The target is an Immunity protein 35 domain-containing protein from Mycobacteriales.

Target sequence: MDYHQGMNGISKEAARARAESALADMGIGVEVSILDNSVLETETAWYFPYNSTEYIAHGTVSAALAGNLPVKVPKDGTAIGYDLPPGRR

Starting minibinder sequence: MSKKEKAERVLDRSLEVGLEVLRAKSDEEIVRIIIDFIEELIRKGLSDFSPGVGHLVRFLKSQGRKEAIRRLIKVLRNKKLYDLARRAKEILNS

Predicted complex (target, then binder):
């Protein structure tokens, strides 16, 4: 029995790499980091919250980003988006 | 309430602003949402969050919303928020 692993089996690591690529493509203009302790998996998607590296590392409030919705990486391989996880909306 | 505590509540609000912008049905609604947020920052003495406002503009650009950015620039200039307008123009043209 053959499984179609790529579309339905996106690992956290593969999803994270896609999220990092999407953030790089946005060209945010400051270094950003994914908040690894806040990554969320649902049945359908991975959610990667992010902020400026400066805010994450030092709590520098003036470096914090606005409108920085988590990167949503659907497990079915459909297009990456930005959204809050269910229950956070 | 400390400035840090005020800022942290605004950061929670900033995620809601991102969601409202994503869900907005028009460029005019996007501009209203962002202007309201900027005015809230100013009222709360938190205008040093202007780099975070830059991220909202970059998010708009990433979503193909350049006309919303152009309209935002016009409103910012009309409100004499010239530094923010300049930063938004730089992002639009980058």
């Amino acid at each position: 029995m053959d499984y179609h692993q790529g579309m339905n089996g996106i690992s956290k690591e593969a999803a994270r790499a896609r999220a990092e690529s999407a953030l790089a493509d946005m060209g945010i203009g400051v270094e950003v980091s994914i908040l690894d302790n806040s990554v969320l998996e649902t049945e359908t998607a991975w959610y990667f919250p992010y902020n400026s590296t400066e805010y994450i590392a030092h709590g520098t409030v003036s470096a914090a980003l606005a409108g920085n919705l988590p990167v949503k990486v659907p497990k079915d391989g459909t297009a990456i988006g930005y959204d809050l996880p269910p229950g956070r909306r | 309430m400390s400035k840090k505590e005020k800022a942290e509540r605004v950061l929670d609000r900033s995620l809601e602003v991102g969601l409202e912008v994503l869900r907005a049905k028009s460029d005019e609604e996007i501009v209203r949402i962002i202007i309201d947020f900027i005015e809230e920052l100013i009222r709360k003495g938190l205008s040093d969050f202007s780099p975070g406002v830059g991220h909202l503009v970059r998010f708009l650009k990433s979503q193909g919303r350049k006309e919303a950015i152009r309209r935002l620039i016009k409103v910012l200039r009309n409100k004499k928020l010239y530094d923010l307008a300049r930063r938004a123009k730089e992002i639009l043209n980058s």

None of these binders has been made or tested, so every structure and binding effect is a prediction.

What does S14T, in the binder's first helix, do to the starting design?

Predicted binding is greatly reduced, and the substitution is dropped. Like serine, Thr14 touches target Ala66 and forms a backbone hydrogen bond with Gly67. Farther away, binder Arg58 loses a hydrogen bond to target Ile28 and gains contact with Met26, but these changes hardly explain so large a penalty.

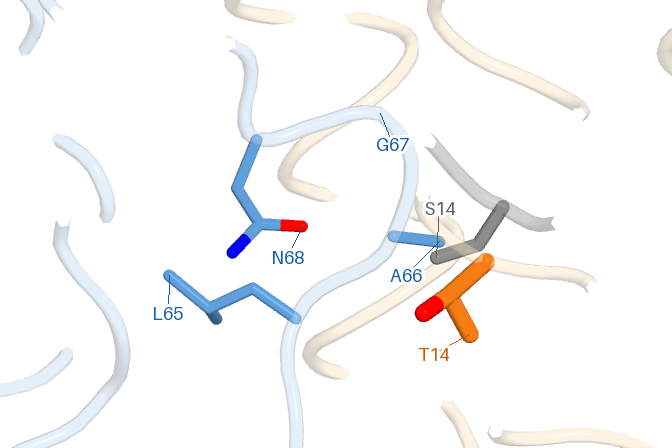
S14T is shown near target Ala66 and Gly67, with the old side chain gray, the new one orange and target residues blue. In every panel, a dashed line is a polar contact in that particular model; only those that persist from model to model count as bonds in the text.

How does A7R fare in the same helix?

It is predicted to be tolerated but offers no gain, so Ala7 stays. Both side chains rest against target Val61, suggesting room for a longer residue here.

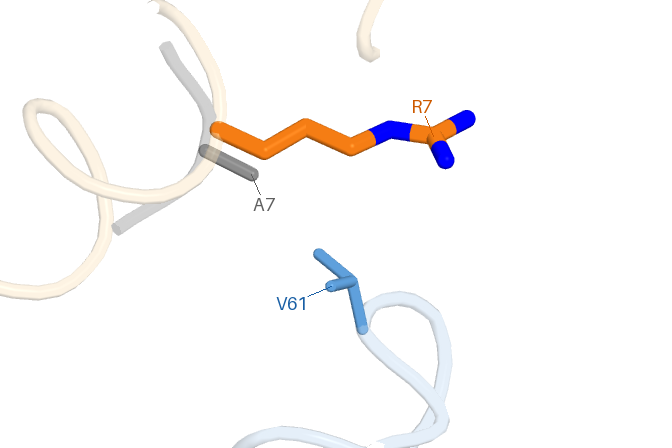
A7R is shown beside target Val61.

What follows from R23Y+H55V?

The calculation strongly disfavors the pair, which is discarded. Binder Tyr23 gains hydrogen bonds to target Asp83 and Arg89. In the third helix, however, Val55 keeps only target Leu65, losing histidine's contacts with Ile28, Tyr50 and Asn68 and its hydrogen bonds to Tyr50 and the Ala66 backbone. That loss probably outweighs the gain.

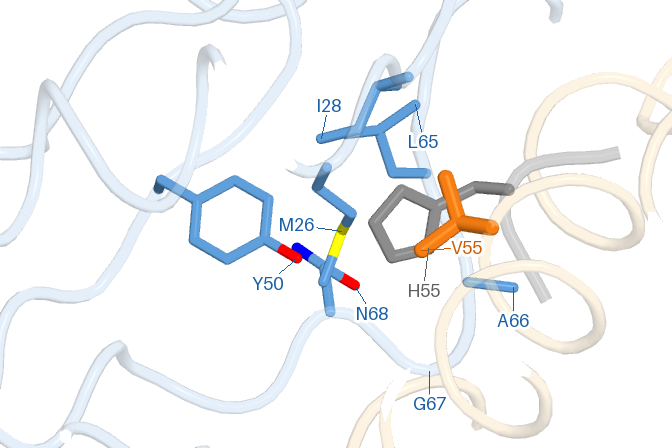
H55V is shown among target Ile28, Tyr50, Leu65, Ala66 and Asn68.

What happens with R23D alone?

The modelled interaction gets stronger, and this variant becomes the working design. Binder Arg23 puts a positive charge near target Arg89, whereas aspartate forms a salt bridge with it. Turning repulsion into attraction is the likely benefit. Binder Leu19 also gains contact with target Arg89, and binder Asp48 with target Ser62.

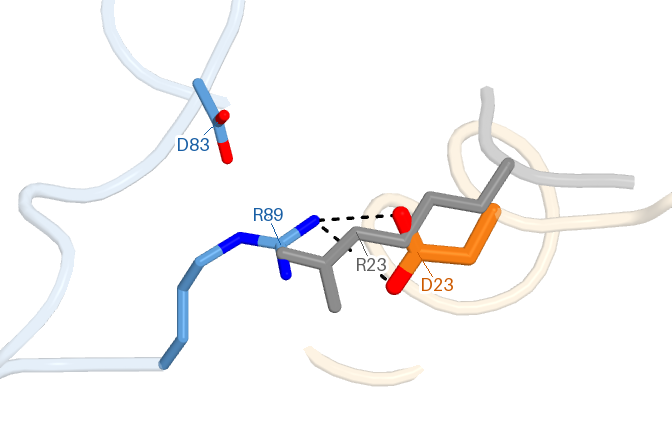
R23D is shown with target Asp83 and Arg89.

How does the working design respond to A7M+L11I+L15D?

Predicted binding is essentially unchanged, and these first-helix substitutions are not kept. Binder Met7 still meets target Val61, while Ile11 adds target Val61 and Ala64 to the existing Tyr55 contact. Binder Asp15 only grazes target Asn68, against which leucine packs. The gains and losses may cancel.

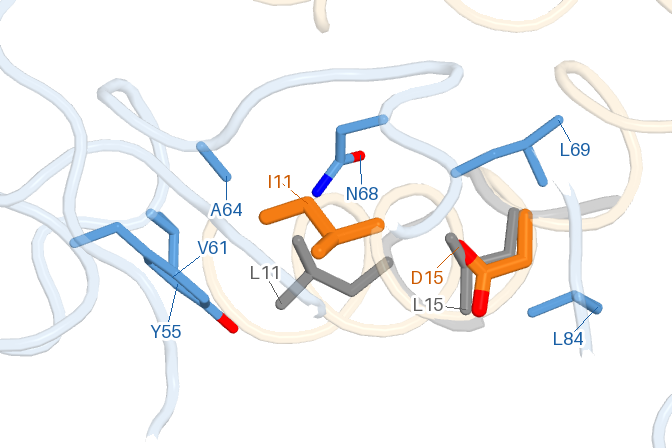
L11I+L15D is shown with target Tyr55, Val61, Ala64 and Asn68.

What do the two tyrosines of L15Y+H55Y do?

They are predicted to be tolerated, leaving the working design as it is. Binder Tyr15 reaches beyond target Asn68 to Leu69, Pro70 and Leu84. Binder Tyr55 retains histidine's packing and its hydrogen bond to target Tyr50, and adds Met26. Hydrogen bonds to the target backbone at Ala66 and Gly67 disappear, perhaps offsetting the wider contact.

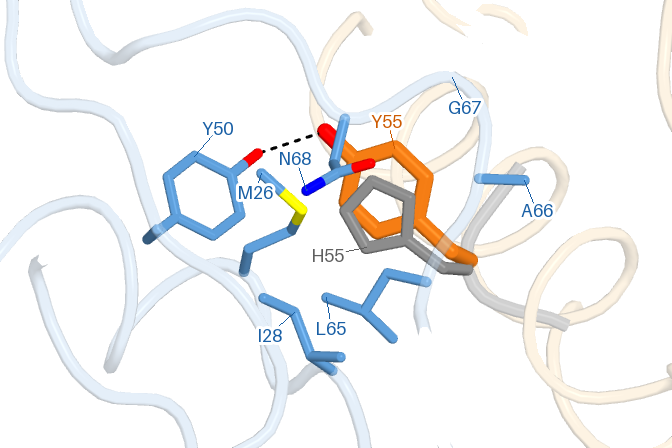
H55Y is shown among target Met26, Ile28, Tyr50 and Leu65.

What is the effect of G18Y+F37Y+H55I, spread over three helices?

This step is predicted to be severely damaging and is rejected. The variant cannot be placed reliably, so its contacts are unknown. Isoleucine cannot make the side-chain hydrogen bonds of binder His55, and added bulk may crowd target Gly67 and Leu69 from position 18, or Ala66 from position 37.

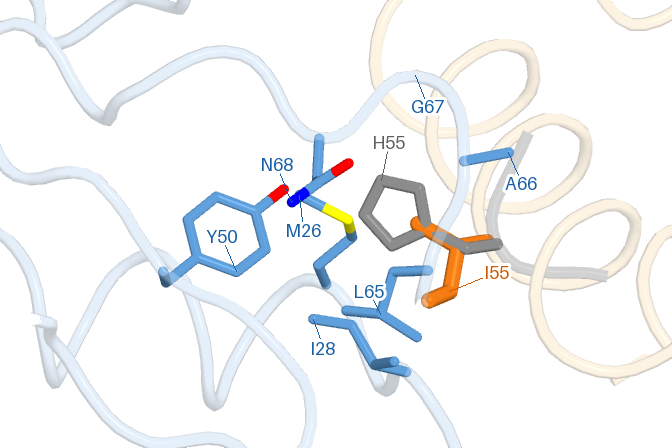
H55I is overlaid on the working design's pose near target Ile28, Tyr50 and Ala66.

How does S14I+G18V+L19F fare along the first helix?

It is heavily disfavored by the calculation and set aside. In the working design, Ser14 and Gly18 face the target loop from Leu65 to Leu69, and Leu19 meets target Arg89. Enlarging all three may spoil the fit, but no dependable model of the complex emerges to show how.

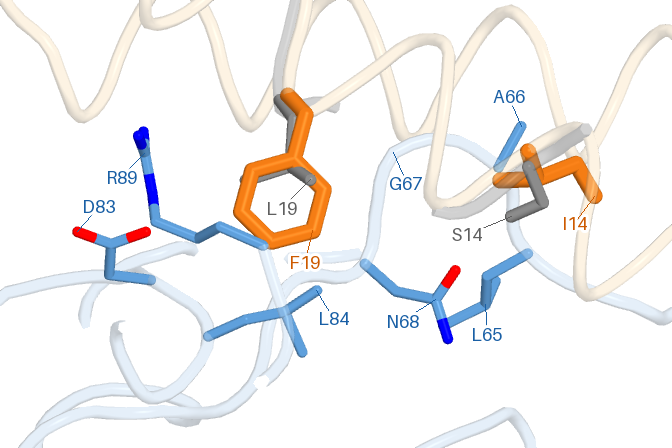
S14I+L19F is overlaid on the working design's pose near target Leu65, Gly67 and Arg89.

What comes of D48P+F49A+F59I?

Predicted binding is sharply reduced, so none is carried forward. Before the change, binder Asp48 touches target Ser62 and binder Phe59 touches target Tyr82, while Phe49 has no consistent partner. Afterward, the binder's placement is uncertain. A reshaped loop before the third helix or lost aromatic packing could be responsible.

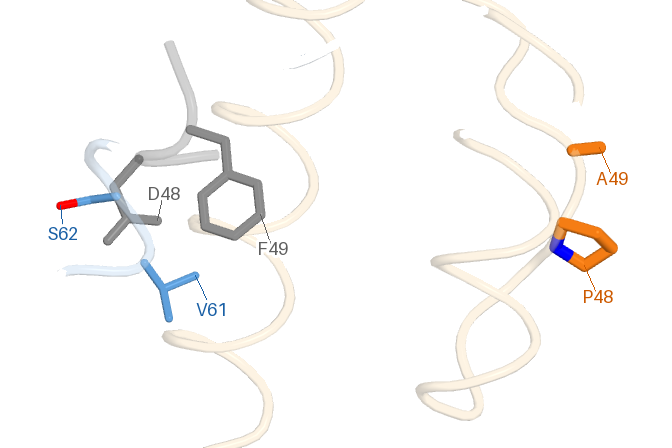
D48P+F49A is overlaid on the working design's pose beside target Val61 and Ser62.

What does L22F+L56G+R58P do?

The modelled interaction gets much weaker, and the set is dropped. The binder shifts: Phe22 keeps target Leu69 but loses Asp83, Gly56 gives up target Ala66 and Gly67, and Pro58 loses arginine's hydrogen bonds to target Gly27 and Ile28. Glycine and proline may also destabilize the third helix. New contacts, including a salt bridge from binder Asp12 to target Arg88, do not compensate.

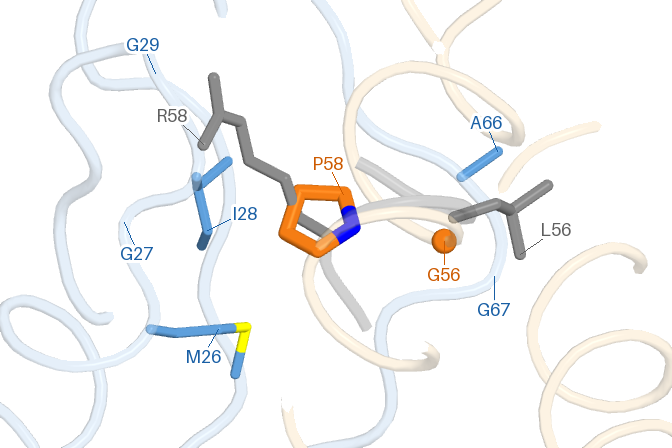
L56G+R58P is shown with target Gly27, Ile28, Ala66 and Gly67.

And L22K+L56A, at two of the same positions?

This pair is predicted to be highly damaging and is not kept. Binder Lys22 preserves the contacts with target Leu69 and Asp83 and adds a hydrogen bond to the Tyr82 backbone. Binder Ala56 loses target Gly67 and scarcely reaches Ala66. Lost leucine packing is a plausible cause, though neither substitution is tried alone.

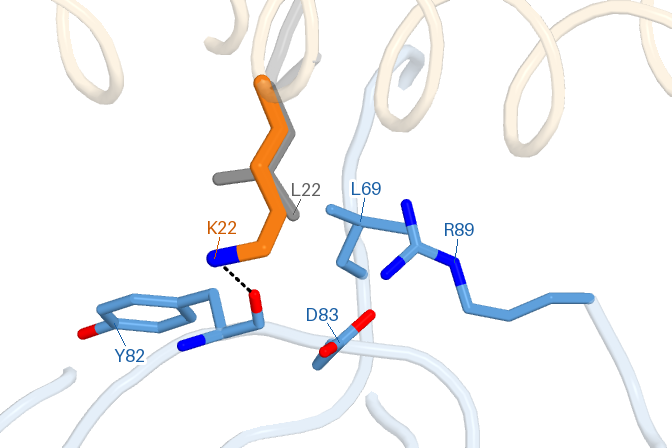
L22K is shown with target Leu69, Tyr82 and Asp83.

What does the charge reversal E8K do?

Predicted binding stays about the same, and the working design keeps Glu8. Neither side chain at this first-helix position consistently reaches the target, which probably explains the indifference.

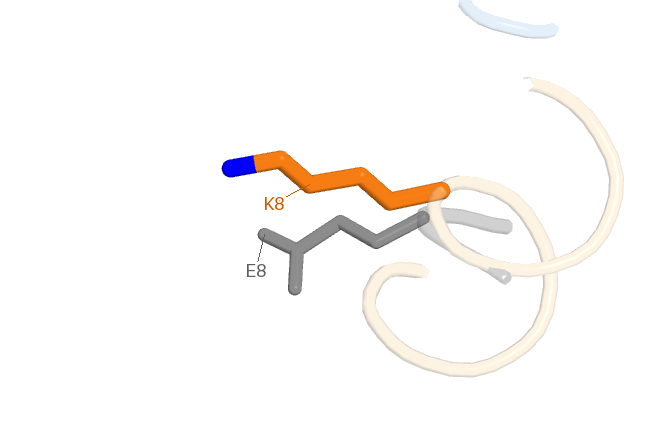
E8K is shown with no target residue close enough to draw.

How does S14M+D23K compare with the working design?

The calculation disfavors it, and it is discarded. Binder Met14 keeps its backbone bond to target Gly67 but lacks serine's hydrogen bond to the Leu65 backbone. Binder Lys23 forfeits the salt bridge with target Arg89. Either loss may contribute, and the second agrees with the R23D result.

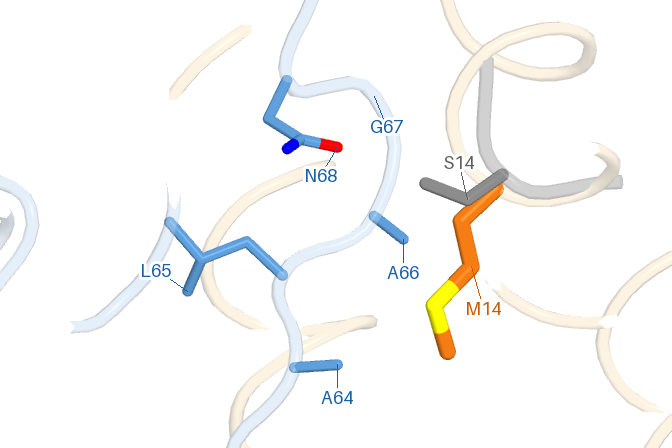
S14M is shown beside target Leu65, Ala66 and Gly67.

What happens with the hydrophobic exchanges L19I+L22F?

Predicted binding is greatly reduced, so both leucines stay. Binder residue 19 trades target Arg89 for Leu84, while residue 22 keeps target Leu69 and trades Asp83 for Arg89. Side-chain shape may matter here, although the contacts do not explain the size of the drop.

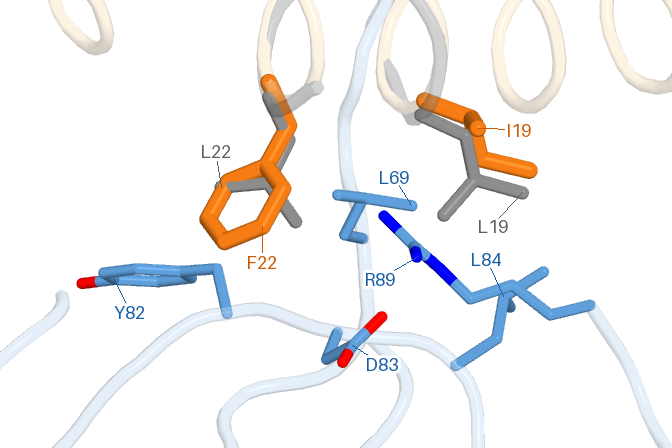
L19I+L22F is shown with target Leu69, Asp83, Leu84 and Arg89.

What is the effect of K44M+R58Y+S94Q?

It is predicted to be advantageous, and all three substitutions enter the working design. Binder Arg58 contacts target Gly27 and Ile28, whereas Tyr58 covers Met26 through Gly29 and keeps a hydrogen bond to the Gly27 backbone. A flat ring may suit this glycine-rich stretch. Binder Met44 has no lasting target contact and Gln94 only brushes target Gly27, so tyrosine is the likeliest contributor, though its effect is not isolated.

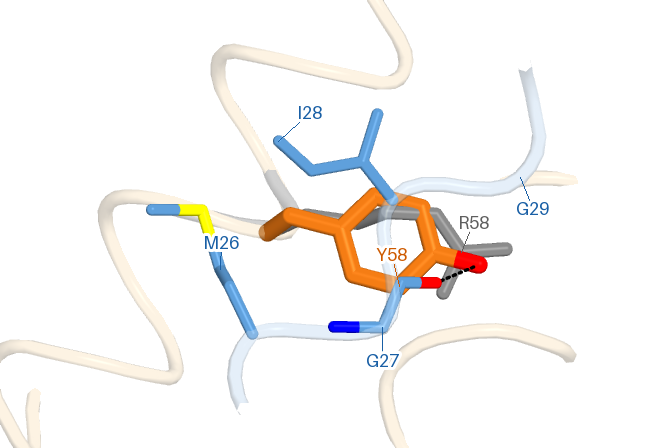
R58Y is shown against target Met26, Gly27, Ile28 and Gly29.

How does S14I+G52Q+S62I fare on this background?

The combination is predicted to be tolerated, without a gain, and is not adopted. Binder Ile14 loses the hydrogen bonds to target Leu65 and Gly67. Binder Gln52 replaces glycine's faint contacts with bonds to the target backbone at Ser62 and Ala64, and Ile62 reaches target Tyr82. The binder also shifts, so a rearranged interface may compensate for the loss of Ser14.

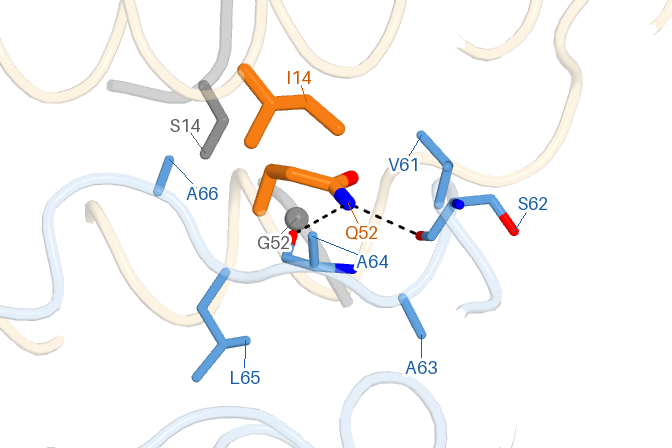
S14I+G52Q is shown near target Ser62, Ala64 and Ala66, with the old binder overlaid on the new pose.

What follows from D27S+G54N, in the second and third helices?

Predicted binding is improved, and both join the working design. Neither binder position has a persistent target contact before or after, so the contacts do not explain the gain. An effect on the binder's own conformation or charge is possible.

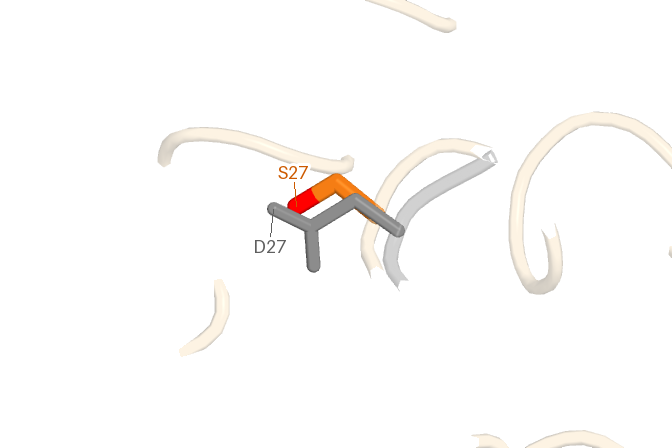
D27S is shown with no target residue within drawing distance.

What does G18L+L19V do?

The modelled interaction gets far weaker, and the pair is rejected. Binder Leu18 presses on target Gly67 and Leu69, which glycine only skims, while Val19 loses leucine's contacts with target Leu69, Leu84 and Arg89. The backbone bond from binder Ser14 to target Gly67 also disappears. Crowding at one position and a gap at the next may both contribute.

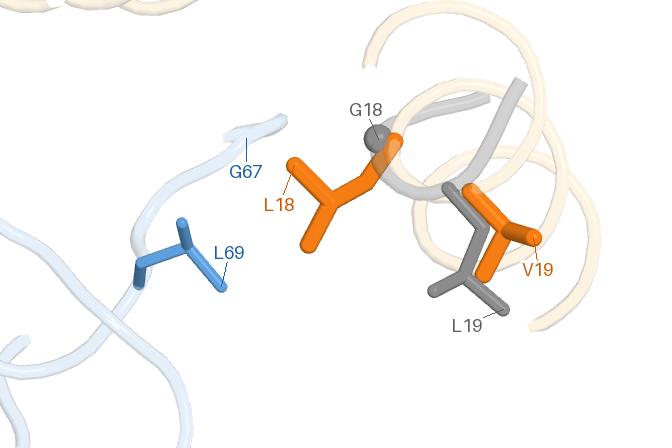
G18L+L19V is shown near target Gly67 and Leu69, with the old binder overlaid on the new pose.

How does the working design respond to D23E+Y58F+F59T?

This step is disfavored by the calculation and is not kept. Binder Glu23 preserves the salt bridge with target Arg89. Binder Phe58 keeps tyrosine's packing but loses its hydrogen bond, now to the target Gly29 backbone, and Thr59 loses phenylalanine's contact with target Tyr82. These losses are plausible causes, but their effects cannot be separated.

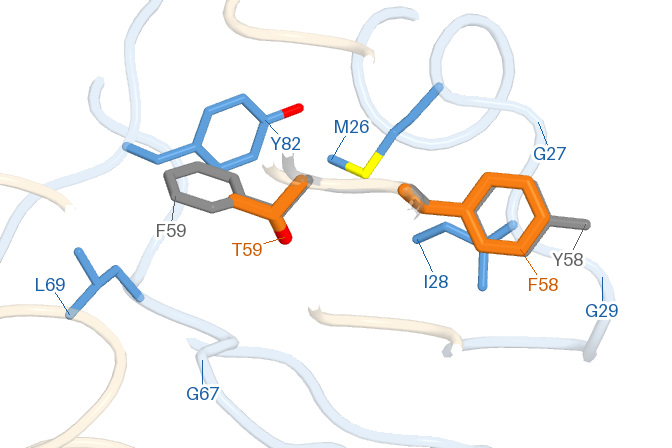
Y58F+F59T is shown with target Met26, Ile28, Gly29 and Tyr82.

The best design overall carries R23D+D27S+K44M+G54N+R58Y+S94Q. Its predicted binding is greatly improved over the start, and its interface is modelled with confidence.

Final sequence: MSKKEKAERVLDRSLEVGLEVLDAKSSEEIVRIIIDFIEELIRMGLSDFSPGVNHLVYFLKSQGRKEAIRRLIKVLRNKKLYDLARRAKEILNQ

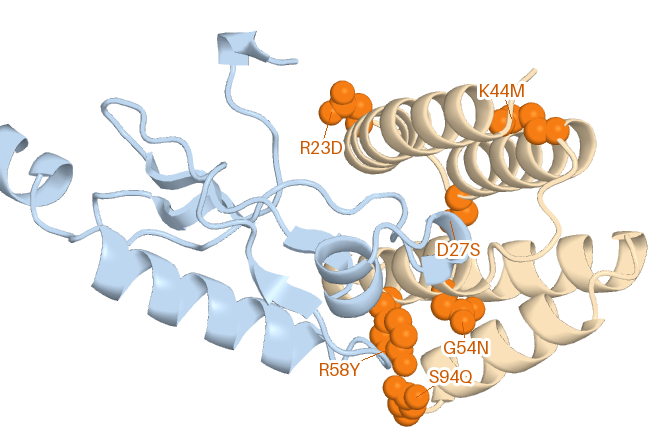
The final complex is shown with the target pale blue, the binder pale orange and the side chains that differ from the start as orange spheres.

The predictions favor a binder that fits closely around the target loop from Ala64 to Leu69. Binder Ser14, Gly52 and His55 hydrogen-bond to that loop's backbone, while Phe37 and Leu56 supply hydrophobic packing. Position 55 appears to need a ring that can also hydrogen-bond to target Tyr50, as histidine does and as tyrosine does alongside L15Y.

Around this center, the clearest preference is for a negative charge at binder position 23, opposite target Arg89. The calculations also favor designs with leucines at 19 and 22, Tyr58 along target Met26 to Gly29, and Phe59 against target Tyr82. D27S+G54N helps for reasons the contacts leave open, while binder positions 7, 8, 11 and 15 accept the changes tried.

The predictions argue against a positive charge at binder position 23, added bulk at 18, valine or isoleucine at 55, smaller side chains at 56 or 59, and proline at 58, though most of this evidence comes from combined substitutions. Ser14 is best retained: even threonine is strongly disfavored, and isoleucine is tolerated only in a combination that rearranges the interface.